The surface that the binder covered was a stretch of strand and the neighboring part of a helix on an RNA pyrophosphohydrolase from Verrucomicrobiae. All structures and outcomes described here were computed, and none was verified by experiment.

The target sequence: MASYRPNVAAIFRKPKNGRILIGQRNDFKGCWQFPQGGVDKGEDLIGALQREVEEEVGVPPNLYDIVACRTGYRYKFPKGHLKKGLWCGQEQTYFLCDYWGKKSDIKLDLHVREFATVQWIDPKEFELIWVPKFKRAVFKRVFKDFFGVKPKTRRKQKPVT

The starting minibinder, 63 residues long: MKELEKLAKEAEKHGVDVTTEIDEDGDLMLMMRSKKGSSMALGYFDEEHIETYKQIIKYMAKR

Here is the predicted structure of the unmutated complex.
Amino acid sequence: MASYRPNVAAIFRKPKNGRILIGQRNDFKGCWQFPQGGVDKGEDLIGALQREVEEEVGVPPNLYDIVACRTGYRYKFPKGHLKKGLWCGQEQTYFLCDYWGKKSDIKLDLHVREFATVQWIDPKEFELIWVPKFKRAVFKRVFKDFFGVKPKTRRKQKPVT
Amino acid sequence: MKELEKLAKEAEKHGVDVTTEIDEDGDLMLMMRSKKGSSMALGYFDEEHIETYKQIIKYMAKR
Repeated sequence: MASYRPNVAAIFRKPKNGRILIGQRNDFKGCWQFPQGGVDKGEDLIGALQREVEEEVGVPPNLYDIVACRTGYRYKFPKGHLKKGLWCGQEQTYFLCDYWGKKSDIKLDLHVREFATVQWIDPKEFELIWVPKFKRAVFKRVFKDFFGVKPKTRRKQKPVT
Repeated sequence: MKELEKLAKEAEKHGVDVTTEIDEDGDLMLMMRSKKGSSMALGYFDEEHIETYKQIIKYMAKR
């Protein structure tokens, strides 16, 4: 049976205007994502979320409230990335977090720098080209589930004949 | 006994109220509410995610 590695992701939202925090990957500048990471052995989901958030964007738990949680978002790793006897992909749990901190409370360099920069965007502005192909189905589902929107594409698909 | 009813009883032991809302398609959406006033939306109930819900109950009990 296929085995999926547990993973957590944080959607930070400004309650006043609904903008969400996305980060540009430091190792691949064309990609943007939410703060996220794997769940360590012996760690529960909330503990993993708080750890990854503090590591990646420097935000302590007292600066946000978790207001929604959905799980079961699975994606498979691309062929050739599988390790023998390990995970075929990840199963993500997404947490919608109302952020109460200031812009200056976000710190990208307290640990190993995961994000080159971050931006607050309207969910309607998110573009699927910012996401690796194997994750796009999950991102489409996440945006529909949490915001009721479909992420944009920058060019029209060719007509199907 | 239904698994949702069992979950609600477990949550009650921790001071967490589990309720459902019916969406526009008639499906049940799961909500949790603490005695301290916190609330969390959990999406549609799925028996495969019971262990996740239990972790959320423990979190909500402190909120």

The starting design had no reliable placement on the target. Each variant added one substitution to the running best, initially this design, and was compared with it.

The first variant, M40->D, put an acid in the binder's third strand, where the methionine had no assignable partner. Carrying it, the binder was predicted to attach less firmly. Its placement remained uncertain, so no contact could explain the loss.

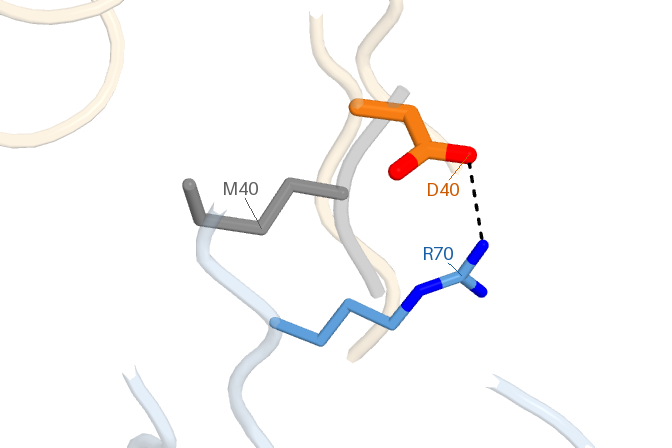
M40->D near target R70, with the old binder overlaid on the new pose, the old side chain in gray, the new one in orange and target residues in blue. Only one of the repeated predictions is pictured each time, with dashes for its possible hydrogen bonds; the discussion ignores those that don't recur across predictions.

M40->K gave the same methionine's position a positive charge. Provided lysine was present, the binder's hold was expected to loosen. No clear pose emerged, but losses with both charges suggested a preference for an uncharged side chain.

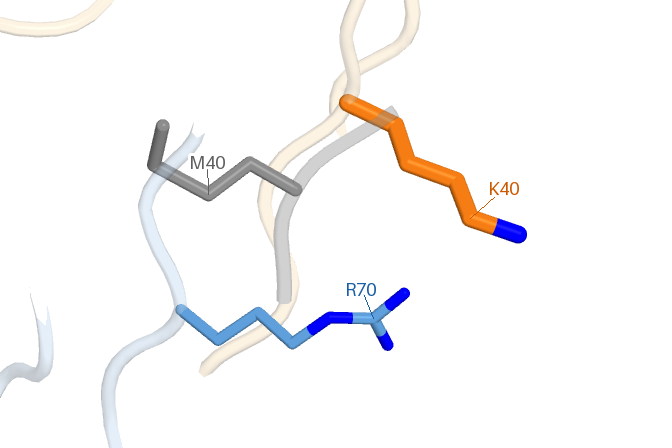
M40->K near target R70, with the old binder overlaid on the new pose.

R63->F replaced the binder's C-terminal arginine, whose partners were unknown, with an aromatic ring. Following this change, predicted binding was weaker. The binder still lacked a dependable position, leaving the cause open.

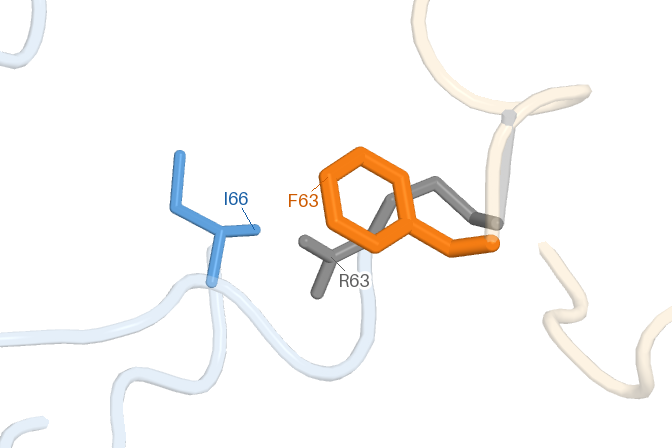
R63->F near target I66, with the old binder overlaid on the new pose.

S39->Y enlarged a serine in the binder's third strand that had no established contact. With tyrosine, the modelled binder attached about as firmly as before. The added bulk brought no definite docking.

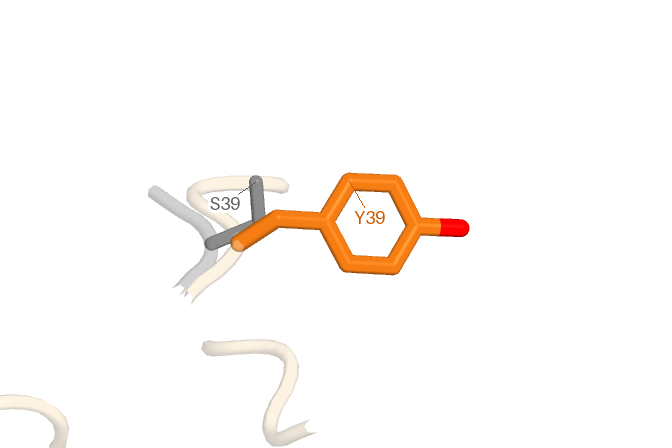
S39->Y, with no target residue close enough to be drawn.

A41->R exchanged an alanine in that strand, also without known partners, for a long, positive side chain. With arginine present, the predicted hold stayed roughly level. The binder's location was still unresolved.

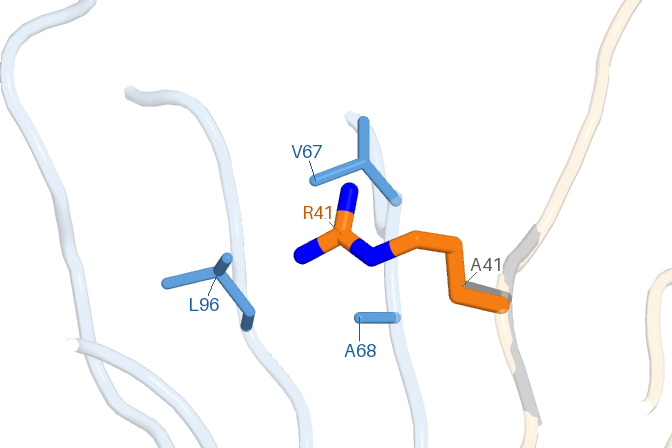
A41->R near target V67, A68 and L96.

L42->R charged the next position, where the binder's leucine had no trustworthy contacts. After this substitution, the binder was computed to bind more weakly. Losing a hydrophobic side chain may have mattered, though there was no firm pose to show it.

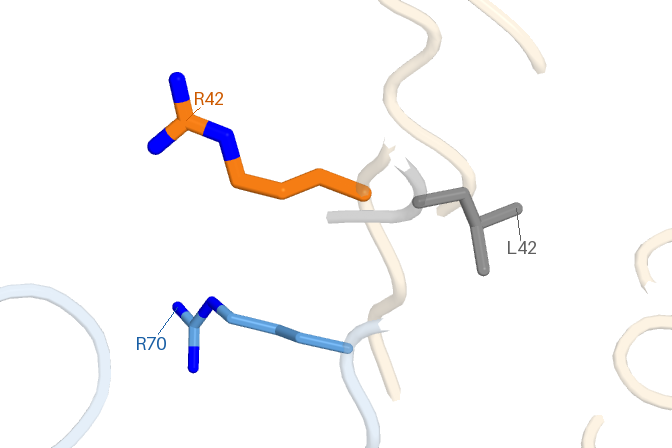
L42->R near target R70, with the old binder overlaid on the new pose.

Y59->A removed a ring from the binder's second helix, where no partner could yet be identified. Carrying alanine, the binder was expected to attach less firmly. Its placement stayed doubtful, so lost packing surface was only a possible cause.

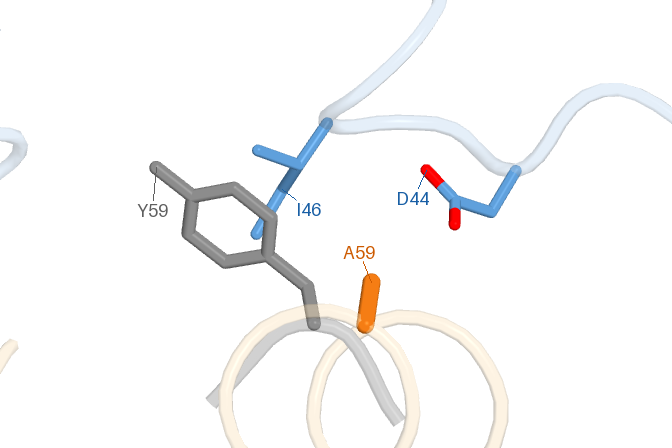
Y59->A near target D44 and I46, with the old binder overlaid on the new pose.

L42->Y swapped the binder's still unplaced strand leucine for an aromatic residue. Provided tyrosine was there, the modelled hold was about the same. No convincing pose appeared, but the contrast with arginine hinted that a large, uncharged side chain was tolerable.

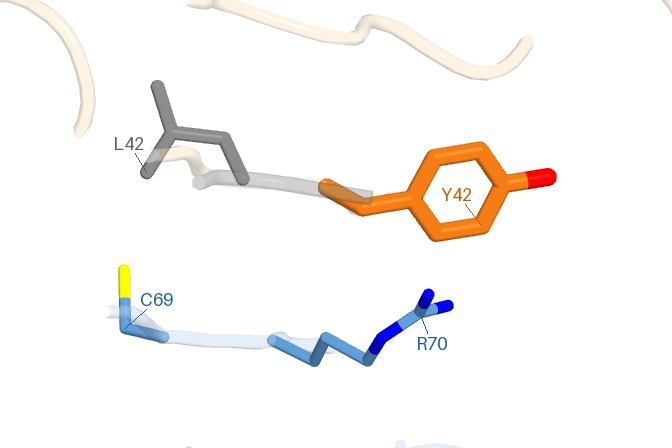
L42->Y near target C69 and R70.

H49->Q altered a binder loop histidine with no defined contacts. Following the exchange, the binder was predicted to bind about as strongly as before. Docking remained ambiguous, and the starting design was still the running best.

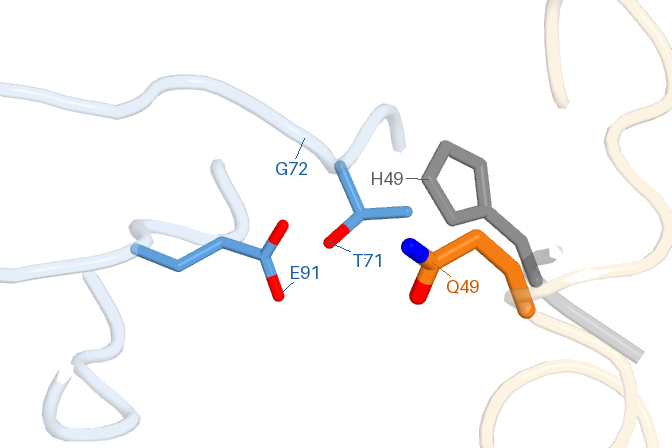
H49->Q near target T71, G72 and E91.

I56->M replaced a branched side chain in the binder's second helix, without assignable partners, with a longer, unbranched one. Carrying methionine, the binder was predicted to attach far more firmly, and this variant became the running best. It now had a well-defined pose, with M56 nestled against target I46, C69 and F95. The flexible, nonpolar chain probably reached into this hydrophobic patch between helix and strands more easily than isoleucine could.

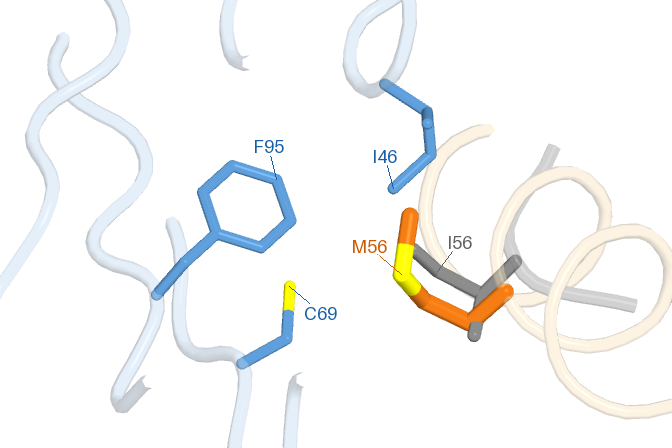
I56->M with target I46, C69 and F95.

R63->K changed the binder's terminal arginine, which in this pose formed a salt bridge with target D65. With lysine in place, the computed hold was essentially unchanged, and arginine was retained. Lysine made the same bridge, suggesting that either positive group could serve.

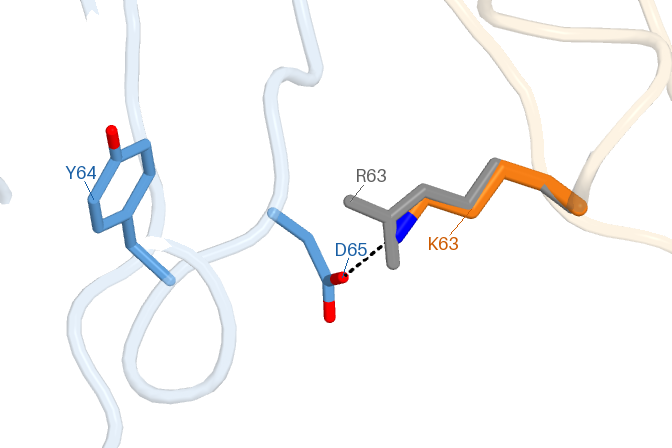
R63->K with target Y64 and D65.

Q55->E acidified a glutamine in the binder's second helix that rested against target L45 and hydrogen-bonded to its backbone. Following this substitution, predicted binding was weaker, so it was set aside. Glutamate lay against target D44, L45 and I46 and bonded to the backbones of the latter two, but it also brought its negative charge close to that of D44. Repulsion probably outweighed the extra contacts.

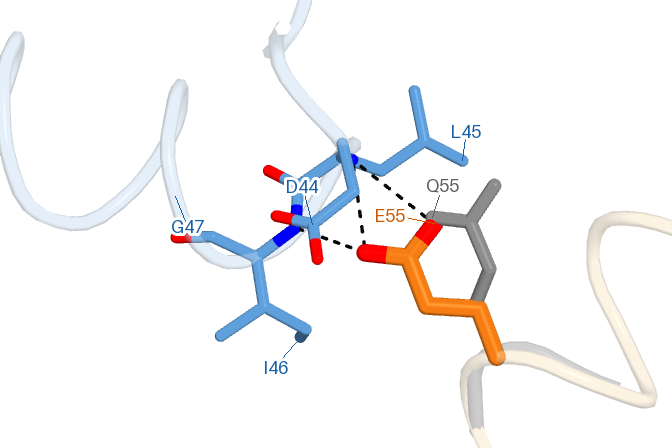
Q55->E with target D44, L45, I46 and G47.

D27->N neutralized an aspartate in the binder's second strand that made no lasting contact with the target. Carrying asparagine, the binder was expected to attach more firmly, and the substitution joined I56->M in the running best. N27 made no persistent contact either, so the interface did not explain the gain. An effect on the binder's own fold or overall charge was possible.

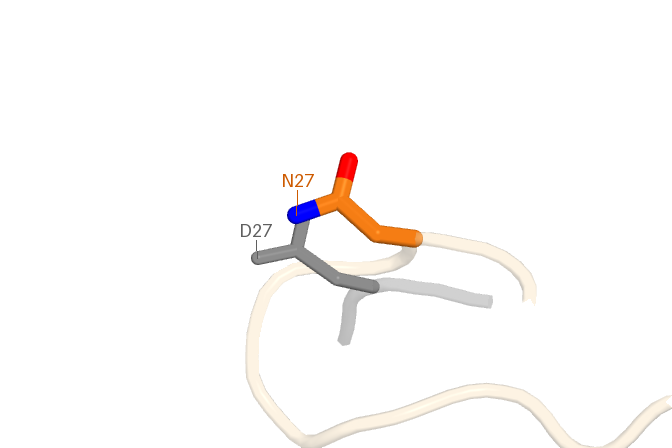
D27->N, with no target residue close enough to be drawn.

L42->T put a small, branched, polar residue in place of the binder leucine, which only grazed target C69 and R70. Provided threonine was present, the hold was predicted to loosen greatly, and the variant was dropped. T42 leaned on target R70 and made backbone hydrogen bonds with C69 and T71, while the rest of the strand changed partners. Binder M40 gained backbone bonds to target V67 and C69 but lost its packing against I66 and V67. Binder A41 lost its bond to V67, and binder S39 settled against that valine. The strand appeared to have slipped along the target into a poorer register, despite its new hydrogen bonds.

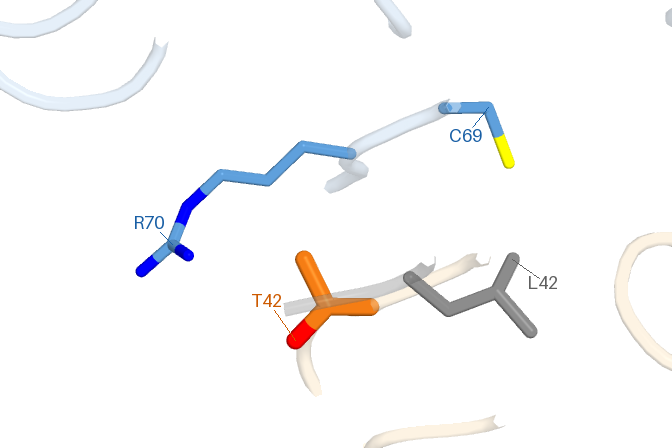
L42->T with target C69 and R70.

A41->M lengthened the binder alanine whose backbone hydrogen-bonded to the backbones of target V67 and C69. After this change, the modelled binder bound about as strongly as before, and alanine stayed. Methionine preserved both bonds and added contact with target A68, which apparently contributed little.

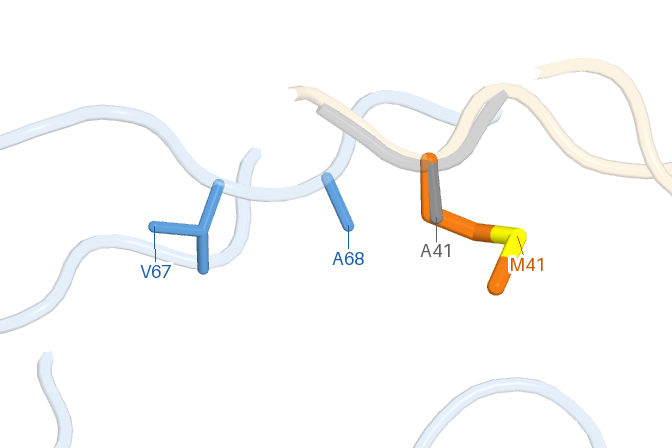
A41->M with target V67 and A68.

A41->V tried a branched, strand-favoring residue at the same backbone-paired alanine. Carrying valine, the binder was computed to attach with much the same firmness, so the running best stood. Valine likewise kept the bonds to target V67 and C69 and touched A68. Three neutral outcomes at this position suggested that its backbone mattered more than its side chain.

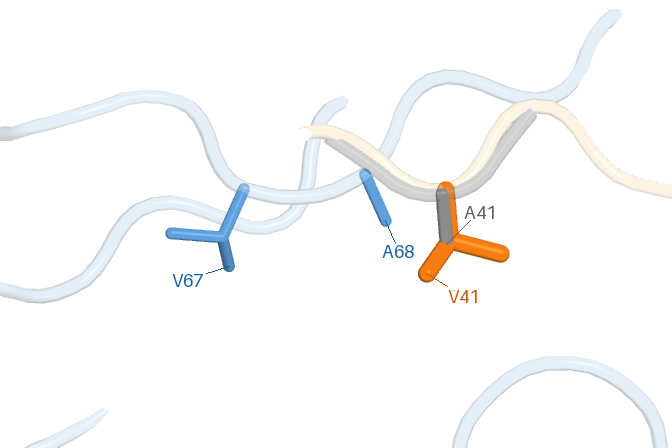
A41->V with target V67 and A68.

S39->L made a hydrophobic residue of the binder serine that just brushed target I66 and V67. With leucine present, the expected hold hardly changed, and the substitution was not kept. Leucine made equally faint contact, so this position probably lay too far toward the rim for bulk to help, consistent with the earlier tyrosine.

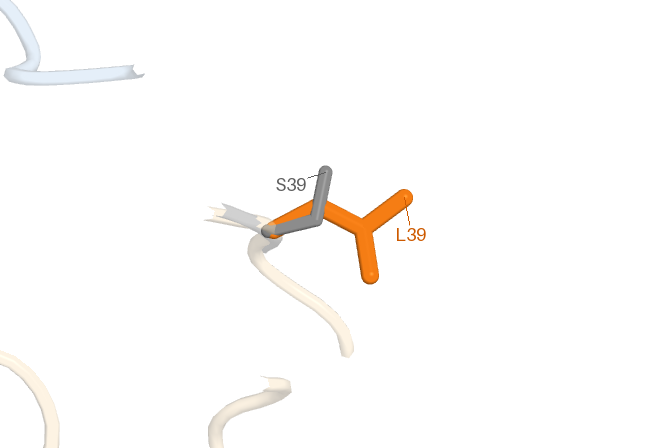
S39->L, with no target residue close enough to be drawn.

Q55->N shortened by one carbon the binder glutamine that lay against target L45 and bonded to its backbone. Following this substitution, the binder was predicted to bind far more weakly, and glutamine remained. Asparagine kept both interactions, and binder K58 even gained a salt bridge with target D44, so the contacts did not account for the loss. The shorter chain may have strained the fit, and asparagine is generally less suited to helices.

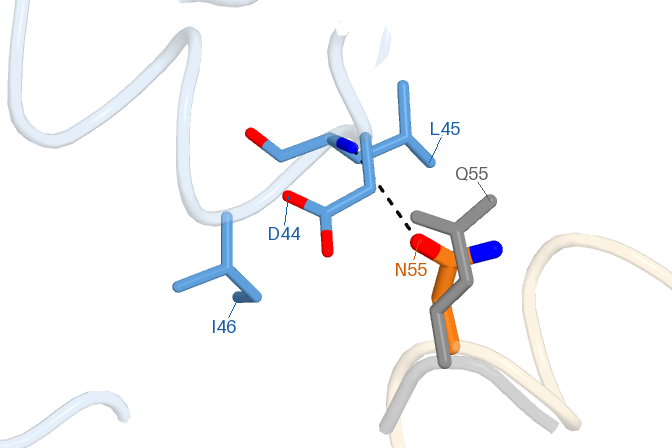
Q55->N with target D44, L45 and I46.

The best design overall carried I56->M and D27->N. It had a well-defined modelled interface and was predicted to bind far more strongly than the start.

Its sequence: MKELEKLAKEAEKHGVDVTTEIDEDGNLMLMMRSKKGSSMALGYFDEEHIETYKQMIKYMAKR

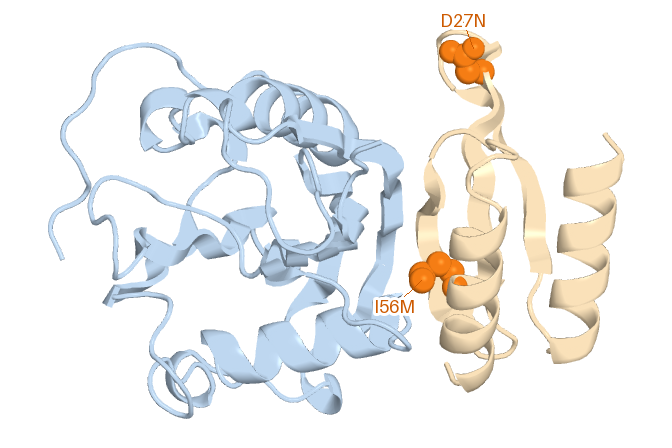
The whole final complex, with the target in pale blue, the binder in pale orange and the side chains that differ from the start as orange spheres.

For this target, the predictions favored a binder that combined hydrophobic packing from a helix with backbone pairing from a strand. On the helix, the clearest preference was for flexible, nonpolar methionine at binder position 56, against target I46, C69 and F95. Beside it, binder Y59 covered target I46 and I66 and hydrogen-bonded to the I66 backbone, while position 55 was best served by the length and neutral amide of glutamine at target L45. Binder T52 rested on target L45 and T71, and binder H49 on T71, though neither was shown to be essential.

On the strand, binder A41 paired with the backbones of target V67 and C69 and tolerated several side chains, as did peripheral position 39. Nonpolar binder M40 lay over target I66, V67 and A68, and position 42 fared best with a large, uncharged residue. At the edge, binder R63 bonded to the backbone of target Y64 and bridged to D65, a bridge that lysine could also make. Away from the interface, asparagine was preferred to aspartate at binder position 27.

The predictions argued against an acid near target D44, a shorter amide at binder position 55, and threonine at 42, which seemed to shift the strand. They also disfavored charges at 40, arginine at 42, alanine at 59 and phenylalanine at 63, although those results came from designs without a reliable pose. Added contacts alone were a poor guide, since several variants gained them with no predicted gain in binding.